Side-chain replacements in a minibinder against an Aliiroseovarius flavin reductase like protein

The target is a flavin reductase like domain-containing protein from Aliiroseovarius.

Target sequence: MKSFNPGPEHAAELRGVLGTFPTGVTVVTTSALIAGKRQPVGMTVNSFTSVSLDPPLVLWCPALVSARHDVFVTAEHFAIHILAETQRELAQHFARNGDDFTRVPHQIDDHGVPHLEGCVARLDCITERVMDGGDHSIILGRVLRASHDMSASLAFRAGKFGAFREGV

Starting binder sequence: MKREPPKGFIEVDEKRLKYYKKYYNAYKQDPSVLSDFDFFQFFDPEFDLLIDENGNLVNVYIRDFLRRKGR

The predicted pose of the binder on its target:
Amino acid sequence: MKSFNPGPEHAAELRGVLGTFPTGVTVVTTSALIAGKRQPVGMTVNSFTSVSLDPPLVLWCPALVSARHDVFVTAEHFAIHILAETQRELAQHFARNGDDFTRVPHQIDDHGVPHLEGCVARLDCITERVMDGGDHSIILGRVLRASHDMSASLAFRAGKFGAFREGV
Amino acid sequence: MKREPPKGFIEVDEKRLKYYKKYYNAYKQDPSVLSDFDFFQFFDPEFDLLIDENGNLVNVYIRDFLRRKGR
């Protein structure tokens, strides 16, 4: 087993090690006031995890270098969409494009938050706390409503999209 | 080398610029250290990068989603 101490000269190696842990993929949505108009914003992340069942808490971590970071750390409400294995293109879209919903089917909820279609699950959240996480912020959300359709999830490992398969 | 931000963009602060330079330099040396997911999140279309003649990242401008920064 190879060992190293994290630091500037090993930053890429640390990222590779962290990437060996398979995750799902999410798109987090909210809205922002831009020139007095409410505009939808989305962001693809895999830095999602559950925290607590009672109270119902989750977290996710936007990078400080994201142009969308400040939108999400100041948002009161947001939705976390756990993507289906058929939604790789949607994941790639919101990795690059924060506010282009022109070809993305969605509906706006009572808090102005976009709800995307076709996902495995959606968690409708209110922001509980925002914490410093170094080169990311940590956003703790309280889940107000959960919706799901039990479809197969999109997976991500070692920089590659994939699928989860059960059994042999 | 410095220029005015494009319309609707703002200059990043020094702390953020250090992170951008770190990630950009890692990508230049080994493109495989950033996934398609991470690379697209940082570099386009919400960013305007100022790169010098030697290929070094000098400055970054980001889309001003809040229009309230700098108060």
């Amino acid at each position: 087993m190879k060992s190293f101490n994290p630091g500037p000269e090993h930053a890429a190696e640390l990222r590779g090690v962290l990437g060996t842990f398979p995750t799902g993929v999410t798109v987090v949505t909210t809205s922002a006031l831009i020139a007095g108009k409410r505009q939808p914003v989305g962001m693809t992340v895999n830095s999602f995890t559950s925290v607590s069942l009672d109270p119902p808490l989750v977290l996710w971590c936007p990078a400080l270098v994201s142009a969308r970071h400040d939108v999400f750390v100041t948002a009161e409400h947001f939705a976390i969409h756990i993507l289906a294995e058929t939604q790789r293109e949607l994941a790639q879209h919101f990795a690059r494009n924060g506010d282009d919903f022109t070809r993305v089917p969605h509906q706006i909820d009572d808090h102005g938050v976009p709800h995307l279609e076709g996902c495995v699950a959606r968690l409708d959240c209110i922001t509980e706390r925002v914490m410093d996480g170094g080169d990311h912020s940590i956003i703790l959300g309280r889940v107000l409503r959960a919706s799901h359709d039990m479809s197969a999830s999109l997976a991500f490992r070692a920089g590659k999209f994939g699928a989860f398969r059960e059994g042999v | 080398m410095k220029r005015e931000p494009p319309k609707g963009f703002i200059e990043v602060d020094e702390k953020r610029l250090k992170y951008y330079k770190k990630y950009y330099n890692a990508y230049k040396q080994d493109p495989s250290v950033l996934s398609d997911f991470d690379f697209f999140q940082f570099f386009d279309p919400e960013f305007d990068l100022l790169i010098d003649e030697n290929g070094n990242l000098v400055n970054v401008y980001i889309r001003d989603f809040l229009r309230r920064k700098g108060r």

All structures and outcomes here are computed rather than measured, with each replacement judged from a predicted model of the interface.

1. The starting binder is the first template, and it receives F37→Q + F40→Q. Binder F37 rests against target T44, V45, A95, F156 and F161, while F40 has no steady partner. The predicted outcome is a loss of affinity, so the template stands. The variant cannot be placed reliably on the target. Glutamine probably fills the largely nonpolar pocket at position 37 poorly, though the two replacements are not separated.

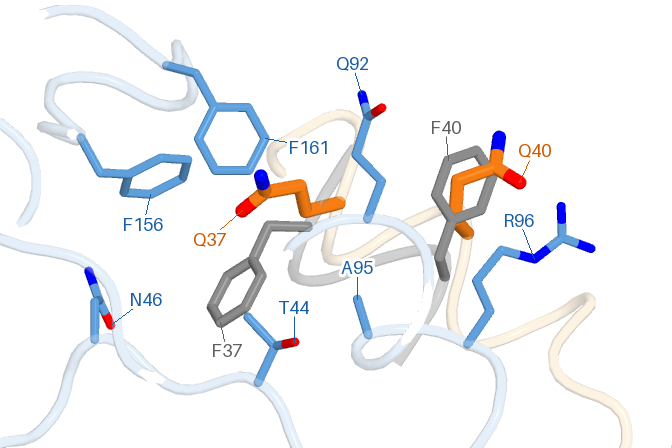
F37→Q + F40→Q laid onto the template's pose, with old side chains gray, new ones orange, and target residues including T44, A95, F156 and F161 blue. Each close-up shows one of several predicted models, with close polar atoms joined by dashes; the description keeps to bonds found in a majority of the models.

2. P45→F replaces a loop proline that lies against target R96. The variant is predicted to bind about as well, and is not kept. The phenylalanine only grazes R96, while binder D44 comes to rest against it. The larger ring apparently finds little extra surface to cover.

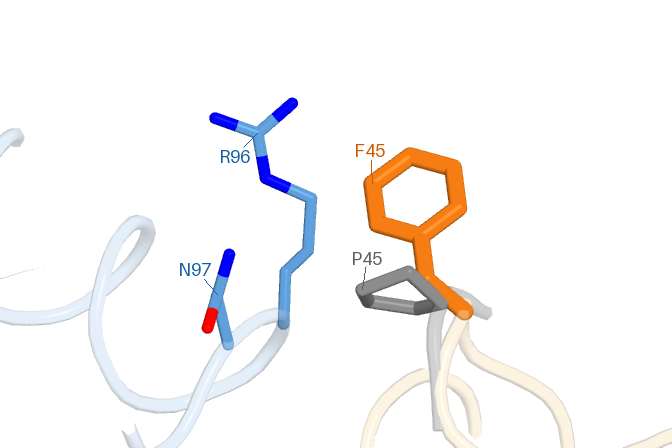
P45→F beside target R96 and N97.

3. Next comes Y19→H + E46→M. Binder Y19 touches target L64 and D135; E46 touches target A67, forms a salt bridge with target R68 and hydrogen-bonds to the backbone of target G98. With these replacements, binding is expected to be far poorer, and the template stays. No dependable pose emerges. Methionine cannot reproduce the carboxylate's polar bonds and histidine offers less surface than tyrosine, so either could be responsible.

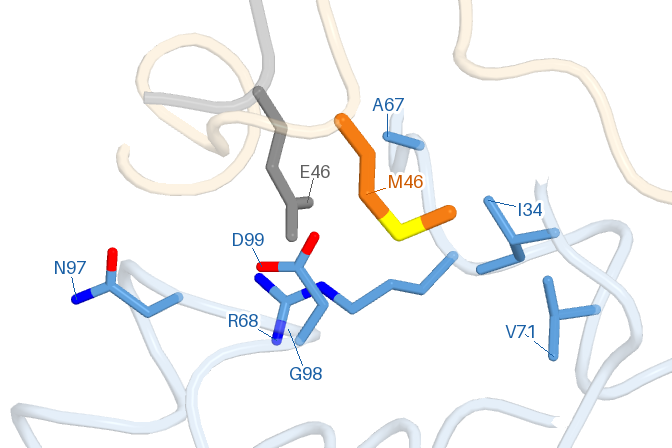
E46→M near target A67, R68, G98 and D99.

4. K22→I + D44→S replaces a lysine with no steady target contact and an aspartate that brushes target R96. The predicted outcome is a large gain of affinity, and the variant becomes the template. Binder I22 meets target P8, while S44 still only brushes R96. Position 22 may prefer a nonpolar side chain, but one new contact hardly explains so large a gain, and neither replacement can claim it alone.

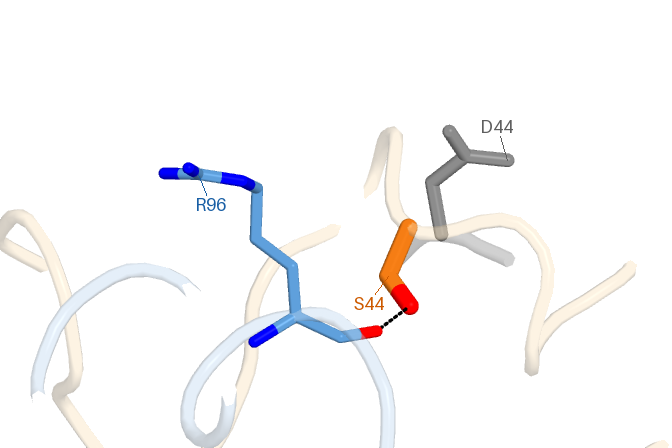
D44→S beside target R96.

5. S35→N changes a serine in the second helix that lightly touches target F156 and G159. This variant binds better in the model and is carried forward. Binder N35 settles against G159. Nearby, binder D36 gains a salt bridge to target R15 and Q41 a hydrogen bond to target S66, although F40 leaves target V65. The asparagine plausibly helps by seating its neighbours for polar bonding.

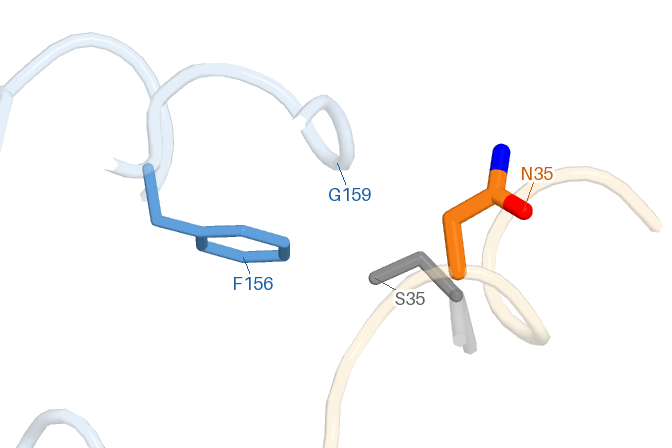
S35→N with target F156 and G159.

6. F40→Q + F47→V removes two rings: binder F40 now lies on target A95 and R96, and F47 on target V65, S66 and A67. Binding is predicted to be better, and both replacements enter the template. Q40 keeps the A95 contact, and V47 skims V65 and A67. Binder Q41 reaches target M43, and R16 trades a hydrogen bond to target H69 for one to the S66 backbone. Less bulk may let the surrounding side chains fit more closely.

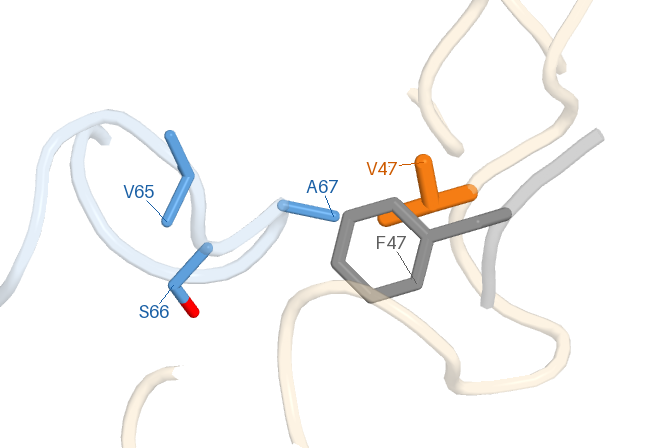
F47→V with target V65, S66 and A67.

7. D38→Y + F39→Q alters the third helix. Binder D38 forms a salt bridge with target R15, touches A63 and hydrogen-bonds to H136, while binder F39 leans on the same arginine. The prediction is a loss of affinity, and the pair is dropped. Y38 retains all three partners but not the salt bridge, and Q39 has no steady contact. A looser hold on target R15 is a possible cause.

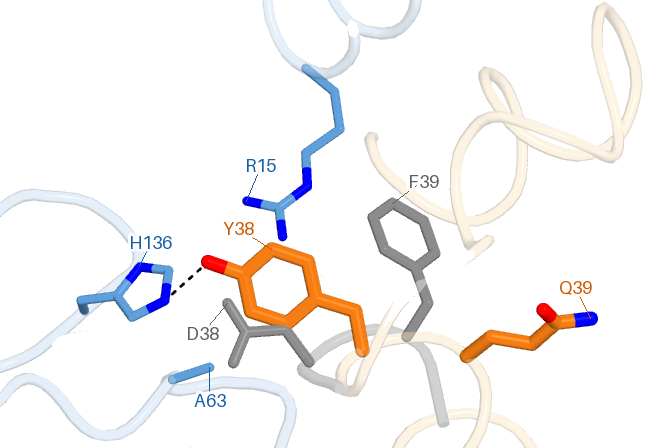
D38→Y + F39→Q with target R15, A63 and H136.

8. In Q40→E + R67→N, the original glutamine touches target A95, and the arginine grazes target L33, I34 and A35. The variant is modelled to bind about as well, leaving the template unchanged. Binder E40 adds a salt bridge to target R96, and N67 grazes only A35. A new charge pair may do little more than repay the cost of displacing water from both partners.

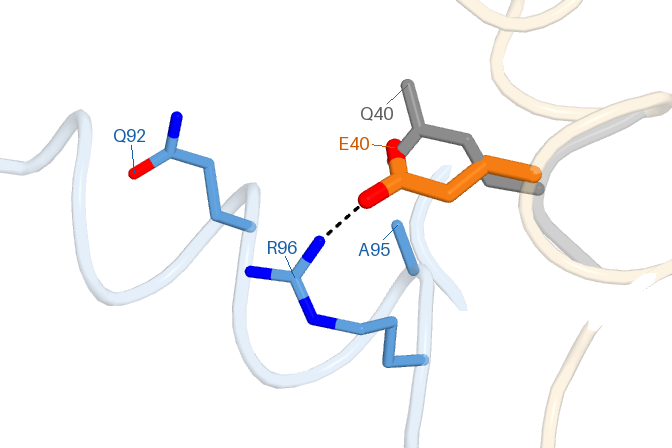
Q40→E near target Q92, A95 and R96.

9. I22→F + D36→Q changes the isoleucine on target P8 and the aspartate paired with target R15. Binding is expected to be comparable, and the template is retained. Binder F22 touches target P8 and A11, while Q36 turns to target F156, F161 and the backbone of G159. These contacts may make up for the missing salt bridge.

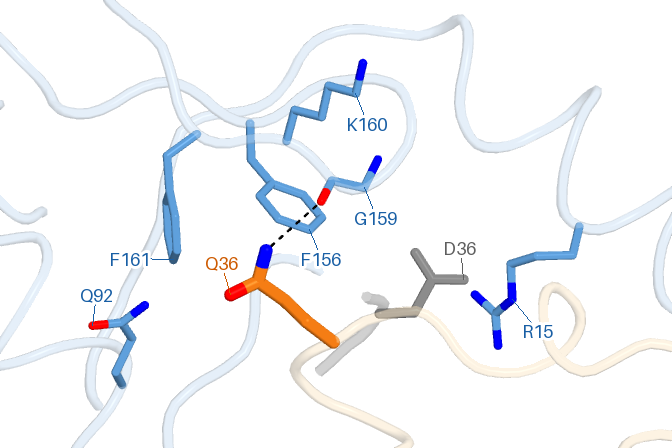
D36→Q among target R15, F156, G159 and F161.

10. R63→H + D64→E replaces an arginine salt-bridged to target D99 and an aspartate with no steady target partner. The predicted outcome is essentially no change in affinity, and neither is adopted. Binder H63 makes only glancing contact with target A67 and D99, and E64 stays clear of the target. This salt bridge seems to contribute little.

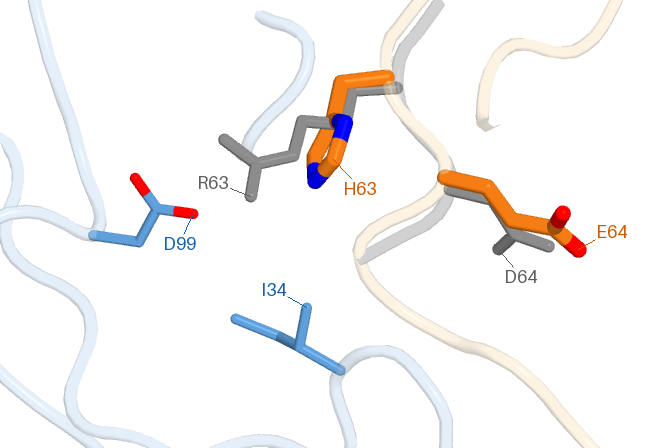
R63→H + D64→E near target I34 and D99.

11. This round makes Q41→L + F65→Y. Binder Q41 touches target M43 and A95 and hydrogen-bonds to S66 and the T44 backbone; binder F65 covers target A67, R68, V71 and D99. The variant is computed to bind about as well, and the template holds. L41 contacts target V65 instead, while Y65 keeps the old ring's partners and adds target V41. Extra nonpolar contact may offset the lost hydrogen bonds.

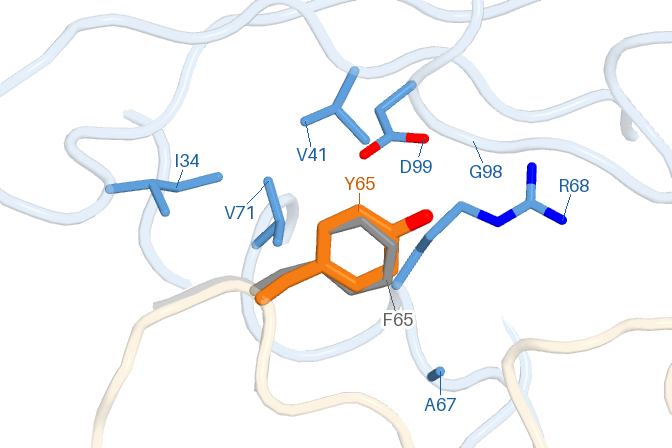
F65→Y with target V41, A67, R68, V71 and D99.

12. I22→V trims one carbon from the side chain resting on target P8. Predicted binding is comparable, and isoleucine stays. Binder V22 just reaches target A11, and Y19 gains a hydrogen bond to the backbone of target G134. Since valine, isoleucine and phenylalanine are all accommodated, nonpolar character may matter more here than contact with P8 itself.

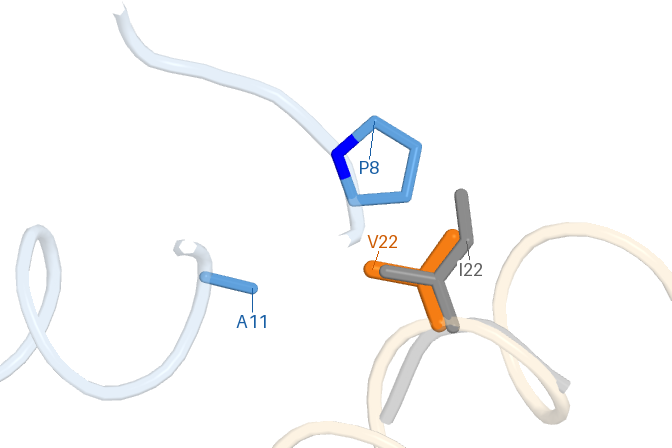
I22→V beside target P8 and A11.

13. Q29→N + F65→D shortens a glutamine bonded to the backbone of target E9 and removes the ring on target A67, R68, V71 and D99. The prediction is little change in affinity, so the template remains. Binder N29 scarcely reaches E9, and D65 contacts target I34. New hydrogen bonds, from binder S44 to the target R96 backbone and from the binder R68 backbone to target D70, may compensate for the ring.

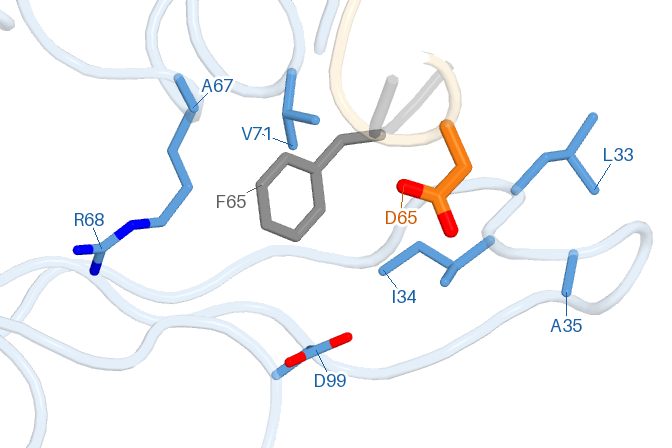
F65→D among target I34, A67, R68, V71 and D99.

14. D38→Y is now made alone, replacing the aspartate that engages target R15, A63 and H136. The variant is predicted to bind about as well and is set aside. Binder Y38 lies against R15 and H136 without the former salt bridge or hydrogen bond. Because tyrosine is tolerated by itself, the loss in round 7 probably comes from F39→Q, alone or in combination with it.

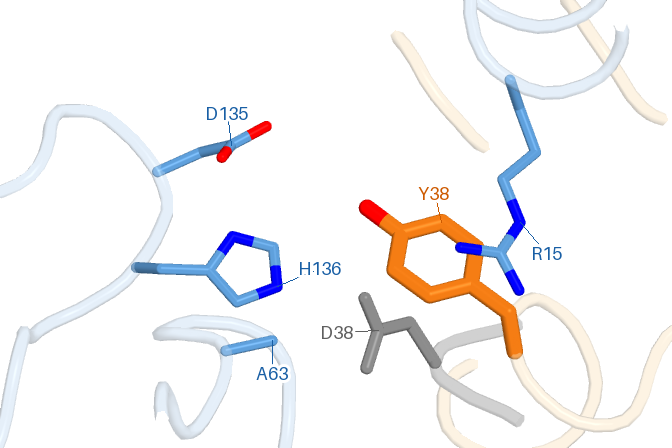
D38→Y with target R15, A63, D135 and H136.

15. R63→K + R67→G replaces two arginines, the first paired with target D99 and the second skimming target L33, I34 and A35. Binding is expected to be better, and the variant becomes the template. Binder K63 preserves the salt bridge, and G67 has no steady contact. Elsewhere, binder Q29 gains hydrogen bonds to the backbone of target P8 and A12, while I22 leaves P8. The local contacts do not explain the gain, though glycine's flexibility might let the binder settle differently.

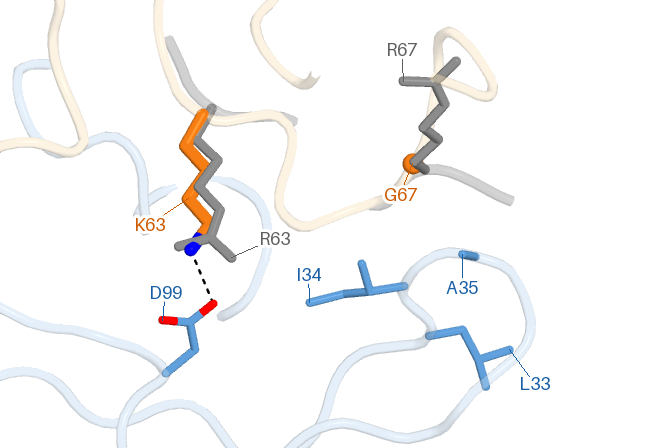
R63→K + R67→G with target L33, I34, A35 and D99.

16. Y20→W + F65→M exchanges two aromatic residues. Binder Y20 touches target V65 and bonds to its backbone, while F65 spans target V41, A67, R68, V71, G98 and D99. The computed affinity is about the same, and the template is kept. W20 reproduces both interactions, presumably because tryptophan also combines a ring with a hydrogen-bond donor. M65 retains target A67, R68 and D99, again suggesting a permissive position.

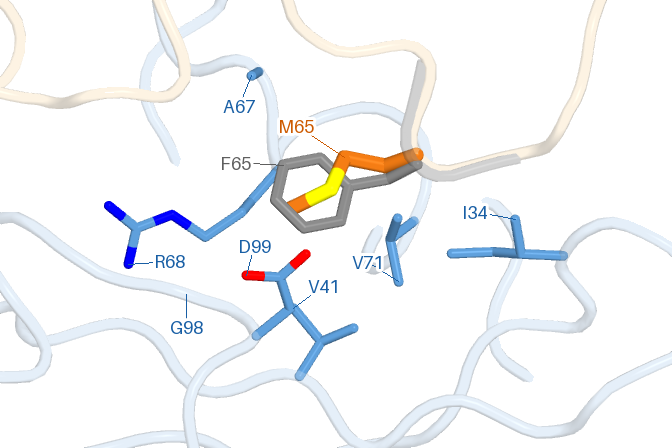
F65→M near target V41, A67, R68, V71 and D99.

17. Next is Y23→N + D36→E. Binder Y23 lies on target V65 and D135 and hydrogen-bonds to the latter, while D36 pairs with target R15. The variant is predicted to bind far worse and is discarded. N23 abandons both partners to bond with R15, and E36 moves to target Q92 and F161. Round 9 tolerates losing the D36 salt bridge, which makes the missing tyrosine the likelier cause, although it is not isolated.

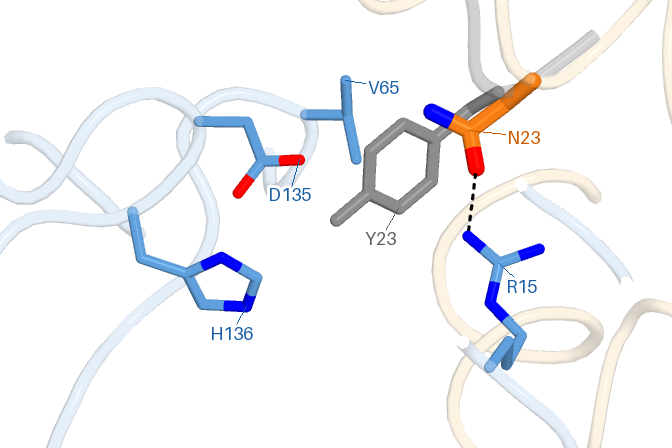
Y23→N with target R15, V65, D135 and H136.

18. In Y19→M + L66→I, the tyrosine touches target L64, G134 and D135 and bonds to the G134 backbone, and the leucine touches target D70 and V71. Binding is expected to be far poorer, so the template stands. Binder I66 keeps both partners, whereas M19 loses G134, and Q29 loses its bonds to the backbone of target P8 and A12. The contacts point toward position 19, but an effect of isoleucine's different branching cannot be excluded.

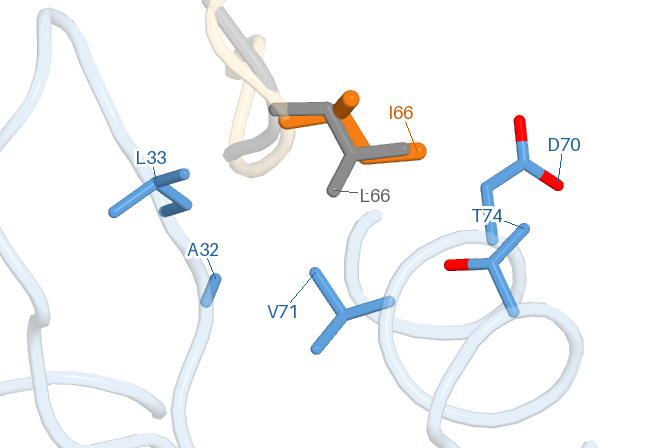
L66→I near target D70, V71 and T74.

19. Y19→L + Y23→H replaces the two tyrosines that together cover target L64, V65, G134 and D135. The predicted outcome is a loss of affinity, and the template is unchanged. Binder L19 keeps L64 and D135, H23 keeps only V65, and both hydrogen bonds disappear. This surface seems to reward tyrosine's combination of a broad ring and a far-reaching hydroxyl.

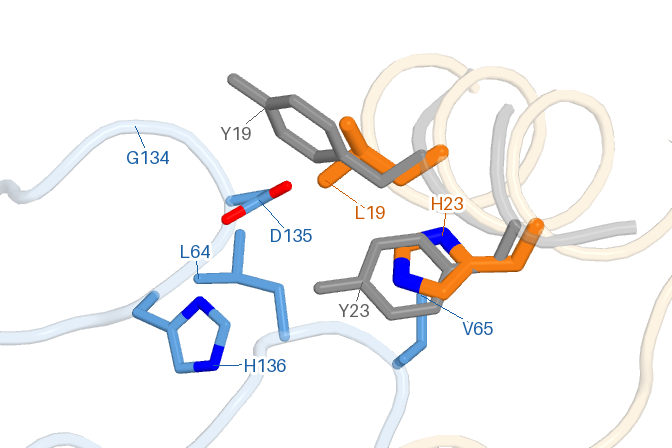
Y19→L + Y23→H with target L64, V65, G134, D135 and H136.

The best design in the series is the template from round 15, which is predicted to bind far better than the starting binder and has a confidently modelled interface. It carries K22→I + S35→N + F40→Q + D44→S + F47→V + R63→K + R67→G.

Final binder sequence: MKREPPKGFIEVDEKRLKYYKIYYNAYKQDPSVLNDFDFQQFFSPEVDLLIDENGNLVNVYIKDFLGRKGR

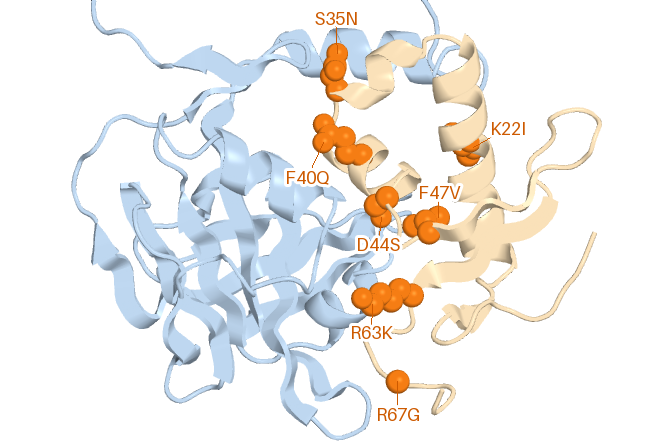
The whole final complex, with the target pale blue, the binder pale orange, and side chains that differ from the start as orange spheres.

The predictions favor a binder with aromatic anchors on two helices. On the first helix, Y19 and Y23 cover target L64, V65 and D135 and hydrogen-bond to G134 and D135. On the third, F37 fills the pocket lined by target V45, F156 and F161, and F39 lies against target R15. Every variant that replaces one of these four has poorer predicted binding, although each also carries a second replacement. Binder E46, paired with target R68, is worth keeping on weaker evidence.

Around these anchors, the models favor asparagine at binder position 35, the only gain traced to a single replacement. The other preferences come in pairs: a nonpolar residue at 22 with serine at 44, glutamine at 40 with valine at 47, and lysine at 63 with glycine at 67. Binder positions 38, 41 and 65 accept quite different side chains despite their many contacts. The predictions argue against trading the anchor rings for smaller polar or aliphatic side chains, and against counting on extra bulk or an added salt bridge near target R96 to strengthen binding.